Antibody replacements at a basic surface of the ribonuclease P protein

This site on the ribonuclease P protein component from Verrucomicrobiota presents a mixed chemical problem. Arginines and lysines lie among a few acidic groups and exposed hydrophobic side chains, and an antibody Fv has to accommodate all three. Every structure and change in binding described here is computed rather than measured.

Target sequence: MSQNFKRSVRLLKKVEFQEVKKSSNKTRSLYFWGQARVLPSTCLPKLGIITTRRLGPAHERNRARRLVRELFRKNILKIQNGTSLIILPRKNILDSTYKTLEAEFIAFLGKLQTLK

Starting Fv: VH: DVQLQESGPSLVKPSQTLSLTCSVTGDSISRYEWSWIRKFPGNRLEYMGYVDELDLTFYNPSLKSRISITRDTSKNQYYLDLNSVTTEDTATYYCANGLLSYWGQGTLVTVSA VL: DIVLTQSPATLSVTPGNSVSLSCRASQSIYFGLHWYQQKSHESPRLLIKYVDILESGIPSRFRGRGRGTRFRLSINSVETEDFGMYFCQQTFGNLLTFGGGTKLEIK

This is the structural model for those sequences.
Amino acid sequence: MSQNFKRSVRLLKKVEFQEVKKSSNKTRSLYFWGQARVLPSTCLPKLGIITTRRLGPAHERNRARRLVRELFRKNILKIQNGTSLIILPRKNILDSTYKTLEAEFIAFLGKLQTLK
Amino acid sequence: DVQLQESGPSLVKPSQTLSLTCSVTGDSISRYEWSWIRKFPGNRLEYMGYVDELDLTFYNPSLKSRISITRDTSKNQYYLDLNSVTTEDTATYYCANGLLSYWGQGTLVTVSA
Amino acid sequence: DIVLTQSPATLSVTPGNSVSLSCRASQSIYFGLHWYQQKSHESPRLLIKYVDILESGIPSRFRGRGRGTRFRLSINSVETEDFGMYFCQQTFGNLLTFGGGTKLEIK
């Protein structure tokens, strides 16, 4: 389960990203920009993360990716099956506690209509 | 620690443009979102809008045709312009960070003939 | 727009007693609610973010609870420094909105 979970929950292919990017279901908060597509499926949710150099140097971009992965991993069971989610972290993610980020992440999933 | 300070005129005539500056010290404004809020007589708070790290803006729909928020990262300042003011725009104006966790001291702007 | 309705408008309390302030949202905002204190001639001060997370330097006598559309701010054993205005603010919608406030005053 957990090893298949890691592979089965990543957007791995360019085609997968493009299908989510076609969705009009997008929103933003002070911590991330996000876009989602929900299909009728029993598959676990999938996550893609996009960072750009405008976020900051490589070590900050890597830390932002780790925070988003942890938020997703810890809360994946709250997300509707068949969801494909793209997250673009913003600078505030690096300046906040995990408890604050988790509260916002759950609200953000609600805005995207992706909570179970 | 981040500090914000509003500056600008305290009196503006009807139909003119209200222009305020927020000066930020203690960190660069370039990678963050920055907001303007106003408080009317009677303690009503109104969120006016923001400018973000990509120079994208959001404006309260009630102000959209009259409001402009801009920034100058070389001066570490951001600005509010509110066009065609009336006496109903009399308020204390605050600058604040996007999280609304750091606020300036506020500046009272009176709109009067 | 997401409307926040605060009650009561004014709350009189003797120092040492405990109080609770209400904020109701016109639609679910999940955990997207913050509480501010504003004393006369001061800027608003963030007390609690995301319902129940105390901001650094805020005394533990302040507590938040709620979810969805109904939220409360509690102050256990009110101190004289606690008198002033209290506002809730939602961060769920694209347009941030504030409640009308509750004035906490000495009885």
């Amino acid at each position: 389960m957990s090893q298949n979970f890691k592979r089965s929950v990543r957007l791995l292919k360019k085609v997968e990203f493009q299908e989510v990017k076609k969705s009009s279901n997008k929103t933003r908060s002070l911590y991330f920009w996000g876009q989602a597509r929900v299909l009728p499926s029993t598959c676990l949710p999938k996550l893609g993360i996009i960072t750009t150099r405008r976020l900051g140097p490589a070590h900050e971009r890597n830390r932002a990716r780790r925070l988003v992965r942890e938020l997703f991993r810890k809360n994946i069971l709250k997300i509707q099956n068949g969801t494909s989610l793209i997250i673009l972290p913003r600078k505030n993610i690096l300046d906040s506690t995990y408890k604050t980020l988790e509260a916002e992440f759950i609200a953000f999933l609600g805005k995207l209509q992706t909570l179970k | 620690d981040v500090q914000l300070q509003e500056s600008g005129p305290s009196l503006v005539k009807p139909s003119q443009t209200l222009s305020l500056t927020c000066s930020v010290t203690g960190d660069s404004i370039s990678r963050y979102e920055w907001s303007w809020i106003r408080k009317f007589p009677g303690n009503r708070l109104e969120y006016m809008g923001y400018v973000d790290e990509l120079d994208l803006t959001f404006y309260n729909p009630s102000l959209k045709s009259r409001i402009s928020i801009t920034r100058d990262t070389s001066k570490n300042q951001y600005y509010l312009d509110l066009n065609s003011v009336t006496t109903e725009d009399t308020a204390t104006y605050y600058c604040a960070n996007g999280l609304l966790s750091y606020w300036g001291q506020g500046t009272l702007v009176t709109v009067s003939a | 727009d997401i409307v926040l309705t605060q009650s009561p408008a004014t709350l009189s309390v003797t120092p040492g007693n405990s109080v609770s302030l209400s904020c109701r949202a016109s639609q679910s905002i999940y955990f997207g609610l913050h509480w501010y204190q504003q004393k006369s001639h001061e800027s608003p001060r963030l007390l609690i973010k995301y319902v129940d997370i105390l901001e650094s330097g805020i005394p533990s006598r302040f507590r938040g609870r709620g979810r969805g559309t109904r939220f409360r701010l509690s102050i256990n054993s009110v101190e004289t420094e606690d008198f002033g205005m209290y506002f809730c603010q939602q961060t769920f919608g694209n347009l941030l909105t504030f409640g009308g406030g509750t004035k906490l005053e000495i009885k």

Antibody residues carry H: (heavy) or L: (light) and are numbered sequentially along each chain; target residues have no prefix. Each variant is made from and compared with the running best, initially the starting Fv.

1. H:E33V/L:F31W replaces a CDR-H1 glutamate that pairs with Arg28 and Arg90 and touches Leu30, and a CDR-L1 phenylalanine without lasting contacts. Predicted affinity falls sharply, and no reliable binding mode emerges. The two lost salt bridges are a plausible cause, though the tryptophan may contribute.

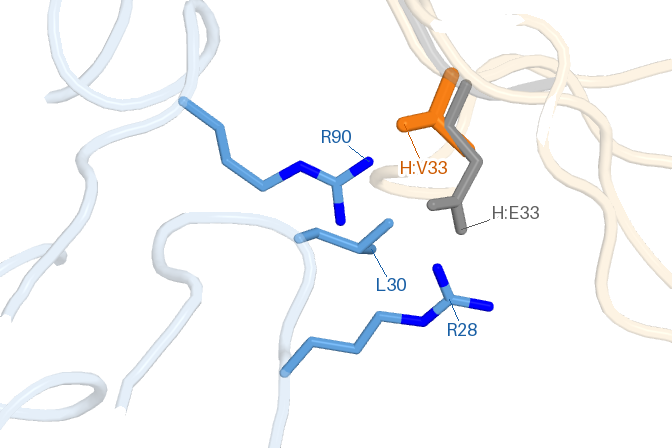
H:E33V is shown with the old side chain gray, the new one orange, and target residues Arg28, Leu30 and Arg90 blue. The close-ups each come from a single predicted structure, whose polar contacts are dashed; the text follows the consensus of the predictions, so the two can differ.

2. H:R31N/H:E33K reverses that glutamate's charge and removes an arginine that engages Glu60 and the Leu55 backbone while lying against Lys91. The variant comes out far behind in the prediction. Its placement is uncertain, but Arg28 and Arg90 would probably repel the lysine.

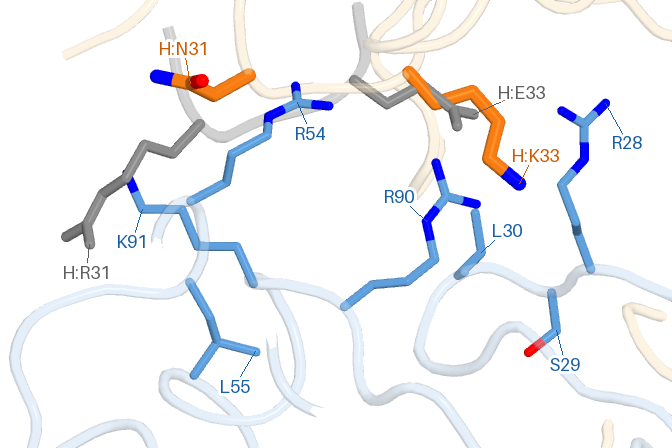
H:R31N/H:E33K is shown with Arg28, Leu55, Arg90 and Lys91.

3. H:Y32S/H:L99M/L:I53S changes a tyrosine hydrogen-bonded to Lys91 and Asp95, a CDR-H3 leucine against Leu30, Tyr31 and Asn92, and a CDR-L2 isoleucine against Lys99 and Thr100. The predicted loss is large, with no dependable structure. The two small serines may leave too little contact surface.

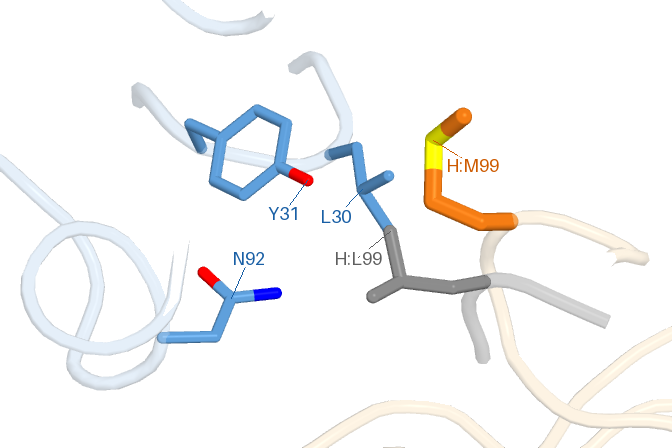
H:L99M is shown with Leu30, Tyr31 and Asn92.

4. H:L99K/L:D52G/L:F92M alters the same leucine, an aspartate grazing Lys99, and a CDR-L3 phenylalanine that meets Lys111 through packing and a backbone hydrogen bond. The combination is computed to be strongly unfavorable. No trustworthy complex results; added net positive charge may suit this basic surface poorly.

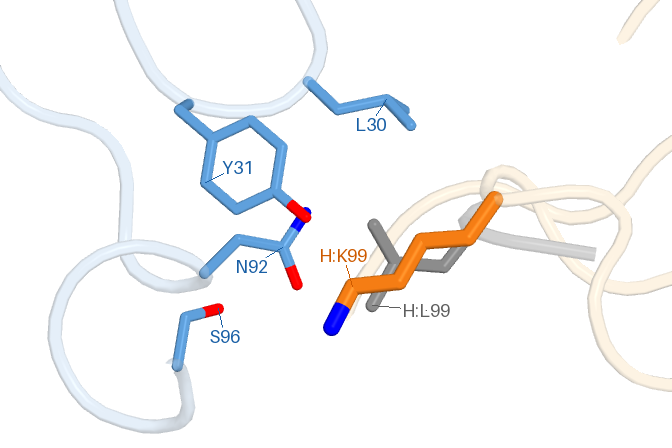
H:L99K is shown with Leu30, Tyr31, Asn92 and Ser96.

5. H:D52K/H:L99N replaces a CDR-H2 aspartate paired with Arg28 and the leucine beside Leu30 and Tyr31. It is predicted to be highly deleterious. The geometry is unresolved, but repulsion from Arg28 and reduced nonpolar contact are both plausible.

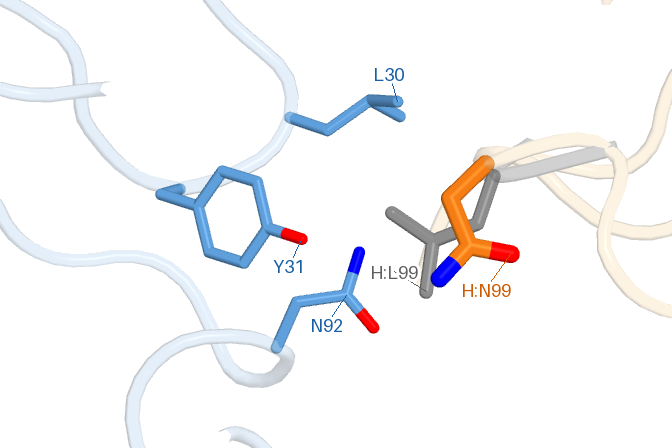
H:L99N is overlaid on the earlier design's pose beside Leu30, Tyr31 and Asn92.

6. L:T91S/L:L96F changes two CDR-L3 residues, a threonine that brushes Glu104 and a leucine without a steady partner. Predicted affinity rises, and this becomes the running best. L:Phe96 reaches Leu30, L:Ser91 makes no persistent contact, and H:Glu53 and H:Leu54 settle against Trp33. Better coverage of hydrophobic surface probably helps, although neither replacement is tested alone.

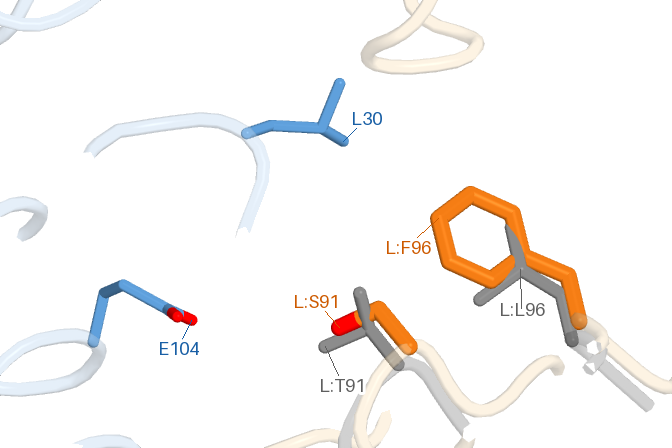
L:T91S/L:L96F is shown with Leu30 and Glu104.

7. H:Y32R/L:F31R puts arginines in place of the tyrosine bonded to Lys91 and Asp95 and the phenylalanine now resting on Ile106. A large predicted loss follows. H:Arg32 pairs with Asp95 and hydrogen-bonds to Asn92, but L:Arg31 only skims Ala103, and H:Arg31 loses Glu60. The new bonds apparently cannot offset the lost contacts and extra positive charge.

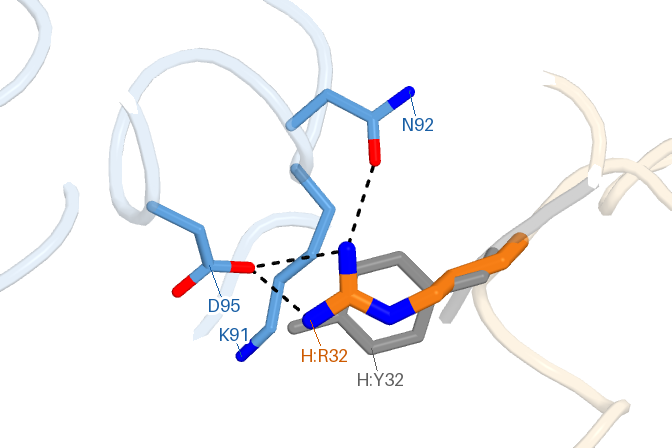
H:Y32R is shown with Lys91, Asn92 and Asp95.

8. H:Y32R/H:L56I/L:F31R repeats that pair and also changes a CDR-H2 leucine lacking stable contacts. It comes out behind in the prediction, though by less than variant 7. H:Ile56, the only difference between them, lies against Trp33, which may soften the loss. L:Arg31 meets Ala103, while H:Arg32 again reaches Asp95 but sits near the like charge of Lys91.

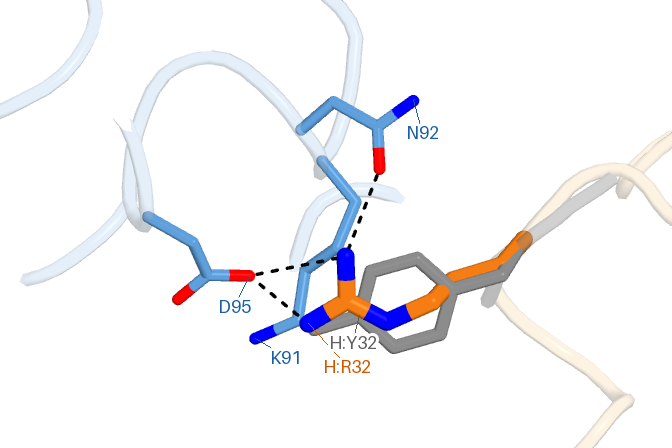
H:Y32R is shown with Lys91, Asn92 and Asp95.

9. H:L99R/L:Y30W/L:F31M replaces the leucine beside Leu30, a CDR-L1 tyrosine covering Ala107, Gly110 and Leu115, and the phenylalanine on Ile106. Predicted affinity falls steeply. Without a reliable complex, the contacts cannot say which replacement is responsible.

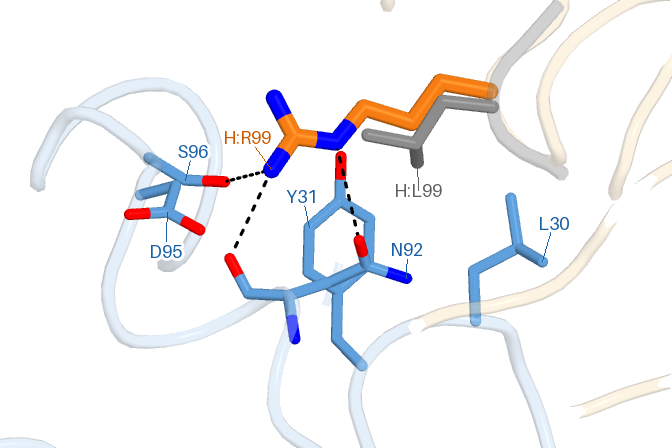
H:L99R is shown with Leu30, Tyr31, Asn92, Asp95 and Ser96.

10. H:Y50Q/H:E53Q/L:F31M changes a tyrosine hydrogen-bonded to Arg28, a glutamate that pairs with Arg90 and touches Trp33, and again the phenylalanine on Ile106. The set is computed to be very unfavorable, and its binding mode is unclear. Weaker CDR-H2 pairing with the two arginines is a reasonable explanation.

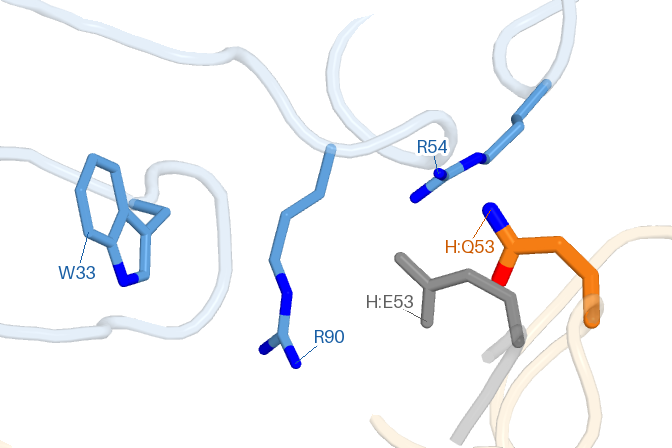
H:E53Q is shown with Trp33, Arg54 and Arg90.

11. H:R31D/H:L54Y/L:G32A replaces the arginine paired with Glu60 but close to Lys91, a leucine against Trp33 and Arg54, and a glycine without steady contacts. The result is a predicted gain and a new running best. H:Asp31 forms salt bridges with Arg54 and Lys91, H:Tyr54 touches Trp33 and hydrogen-bonds to Thr52, and L:Ala32 grazes Ala107. Elsewhere, L:Asn94 gains a hydrogen bond to Lys111, and H:Tyr32 loses its bond to Lys91. Turning repulsion into attraction probably contributes, but the three replacements are not separated.

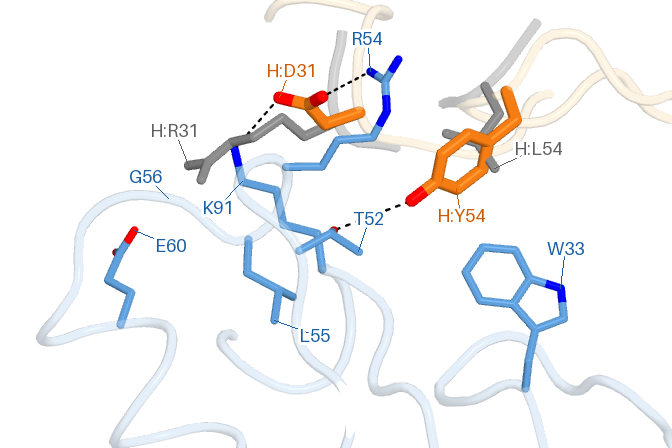
H:R31D/H:L54Y is shown with Trp33, Thr52, Arg54, Glu60 and Lys91.

12. H:D31N/H:E53M/L:Y30I neutralizes the new aspartate and the glutamate contacting Arg54 and Arg90, and shrinks the tyrosine over Ala107, Gly110 and Leu115. The variant lands far behind in the prediction and cannot be placed with confidence. Giving up three salt bridges is a likely cost.

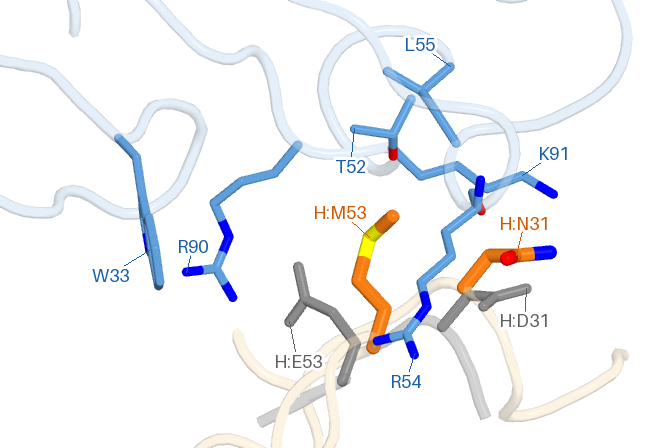
H:D31N/H:E53M is shown with Trp33, Arg54, Arg90 and Lys91.

13. H:G98L/L:Y30M/L:G93Y replaces the same tyrosine and two glycines that lightly touch Leu30 and Lys111, respectively. It is predicted to be strongly deleterious, with no settled binding mode. Bulk at the glycines may distort the CDR3 loops, and losing the CDR-L1 ring may add to the cost.

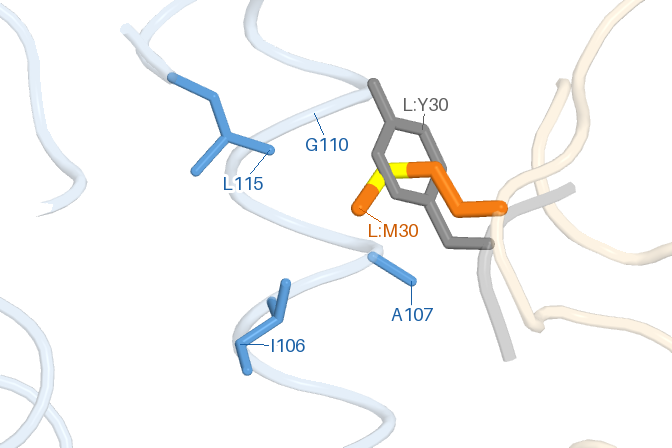
L:Y30M is shown with Ile106, Ala107, Gly110 and Leu115.

14. H:Y32R/L:F31R/L:N94E replaces a tyrosine now resting on Lys91 and Asn92, a phenylalanine now grazing Ala103, and the asparagine bonded to Lys111. It comes out ahead in the prediction and becomes the running best. H:Arg32 bonds to Asn92 and Asp95, L:Arg31 scarcely reaches Ala103, and L:Glu94 has no steady partner. The contrast with variants 7 and 8 may reflect context: H:Arg32 now neighbors an aspartate instead of an arginine, and the outgoing rings have fewer interactions to lose. L:Glu94 may also offset the added charge.

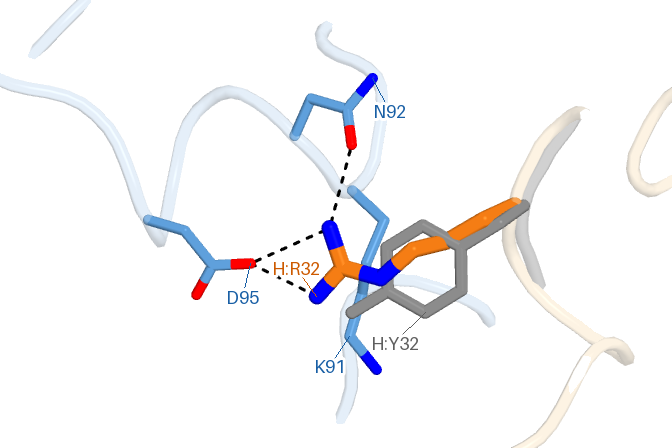
H:Y32R is shown with Lys91, Asn92 and Asp95.

15. H:E33M/L:Y50M replaces the glutamate bridging Arg28 and Arg90 and a CDR-L2 tyrosine that touches Tyr31, Thr100 and Ala103 and hydrogen-bonds to Glu104. Predicted affinity falls. H:Met33 lies against Leu30 and Arg90, and L:Met50 against only Ala103 and Glu104. H:Asp52 picks up Arg90, while L:Asp52 loses a salt bridge to Lys99. Nonpolar contact seems an incomplete substitute for the polar bonds.

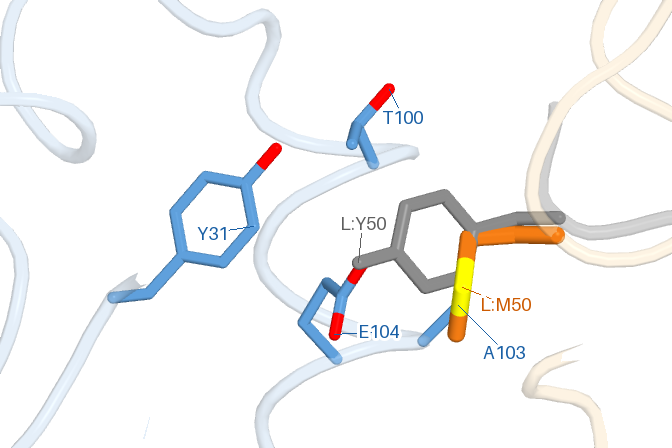
L:Y50M is shown with Tyr31, Thr100, Ala103 and Glu104.

16. H:R32Y/H:D52V/L:I53D reverts the arginine paired with Asp95, replaces an aspartate grazing Trp33 and Arg90, and puts a charge where isoleucine meets Lys99 and Thr100. The predicted loss is large and the structure uncertain. Losing the Asp95 salt bridge and the isoleucine's packing could both matter.

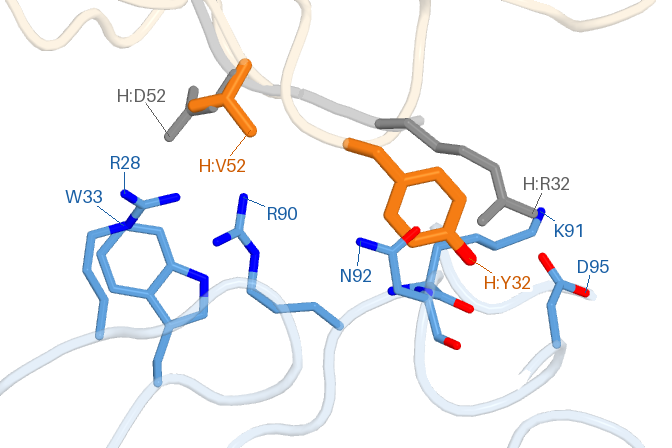
H:R32Y/H:D52V is overlaid on the earlier design's pose beside Trp33, Arg90, Lys91 and Asp95.

17. H:E33P/H:L99R/L:E94D changes the glutamate bridging Arg28 and Arg90, the leucine on Leu30, Tyr31 and Asn92, and the unpartnered CDR-L3 glutamate. It is predicted to be roughly neutral, so the running best stands. H:Pro33 keeps only the Leu30 contact, but H:Arg99 pairs with Asp95 and hydrogen-bonds to Asn92 and Ser96. L:Asp94 pairs with Lys111, and H:Asp52 with Arg90. These new bonds appear to balance those lost.

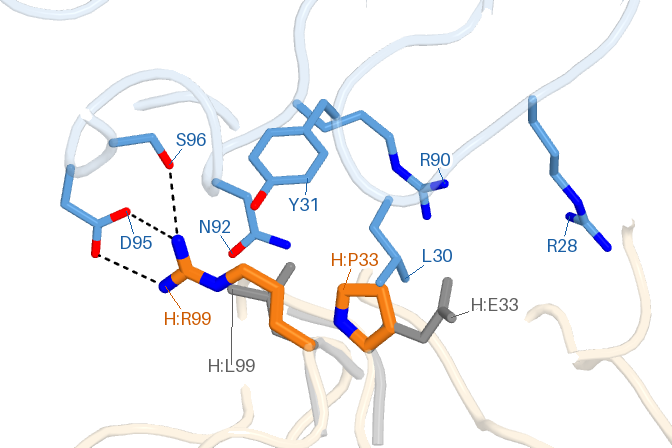
H:E33P/H:L99R is shown with Arg28, Leu30, Arg90, Asn92, Asp95 and Ser96.

The overall best is variant 14, which carries H:R31D/H:Y32R/H:L54Y and L:F31R/L:G32A/L:T91S/L:N94E/L:L96F. It comes out far ahead of the starting Fv in the prediction, with a confidently modelled interface.

Final Fv: VH: DVQLQESGPSLVKPSQTLSLTCSVTGDSISDREWSWIRKFPGNRLEYMGYVDEYDLTFYNPSLKSRISITRDTSKNQYYLDLNSVTTEDTATYYCANGLLSYWGQGTLVTVSA VL: DIVLTQSPATLSVTPGNSVSLSCRASQSIYRALHWYQQKSHESPRLLIKYVDILESGIPSRFRGRGRGTRFRLSINSVETEDFGMYFCQQSFGELFTFGGGTKLEIK

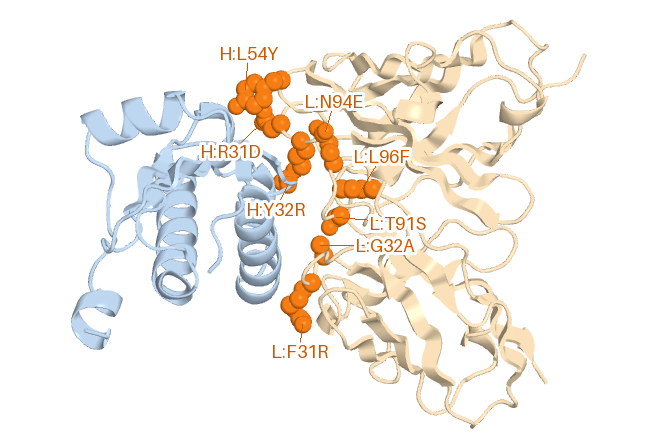
The final complex is shown with the target pale blue, the binder pale orange, and side chains that differ from the start as orange spheres.

The predictions favor heavy-chain acids facing the target's basic cluster: H:Asp31 for Arg54 and Lys91, H:Glu33 for Arg28 and Arg90, and H:Glu53 for Arg90, with H:Tyr50 also hydrogen-bonding to Arg28. L:Asp52 similarly answers Lys99. Positive charge has a place opposite Asp95, although H:Arg32 is part of a gain only in a design that also carries H:Asp31 and L:Glu94.

Around these charges, the predictions favor nonpolar and aromatic side chains: H:Leu99 and L:Phe96 on Leu30, H:Tyr54 on Arg54, and L:Tyr30, L:Tyr50, L:Ile53 and L:Phe92 along the helical stretch from Lys99 to Lys111. They disfavor combinations that place lysine opposite Arg28, remove paired acids without supplying new bonds, shrink the contacting tyrosines, or enlarge H:Gly98 and L:Gly93. Because every variant combines replacements, these preferences at single positions remain inferences.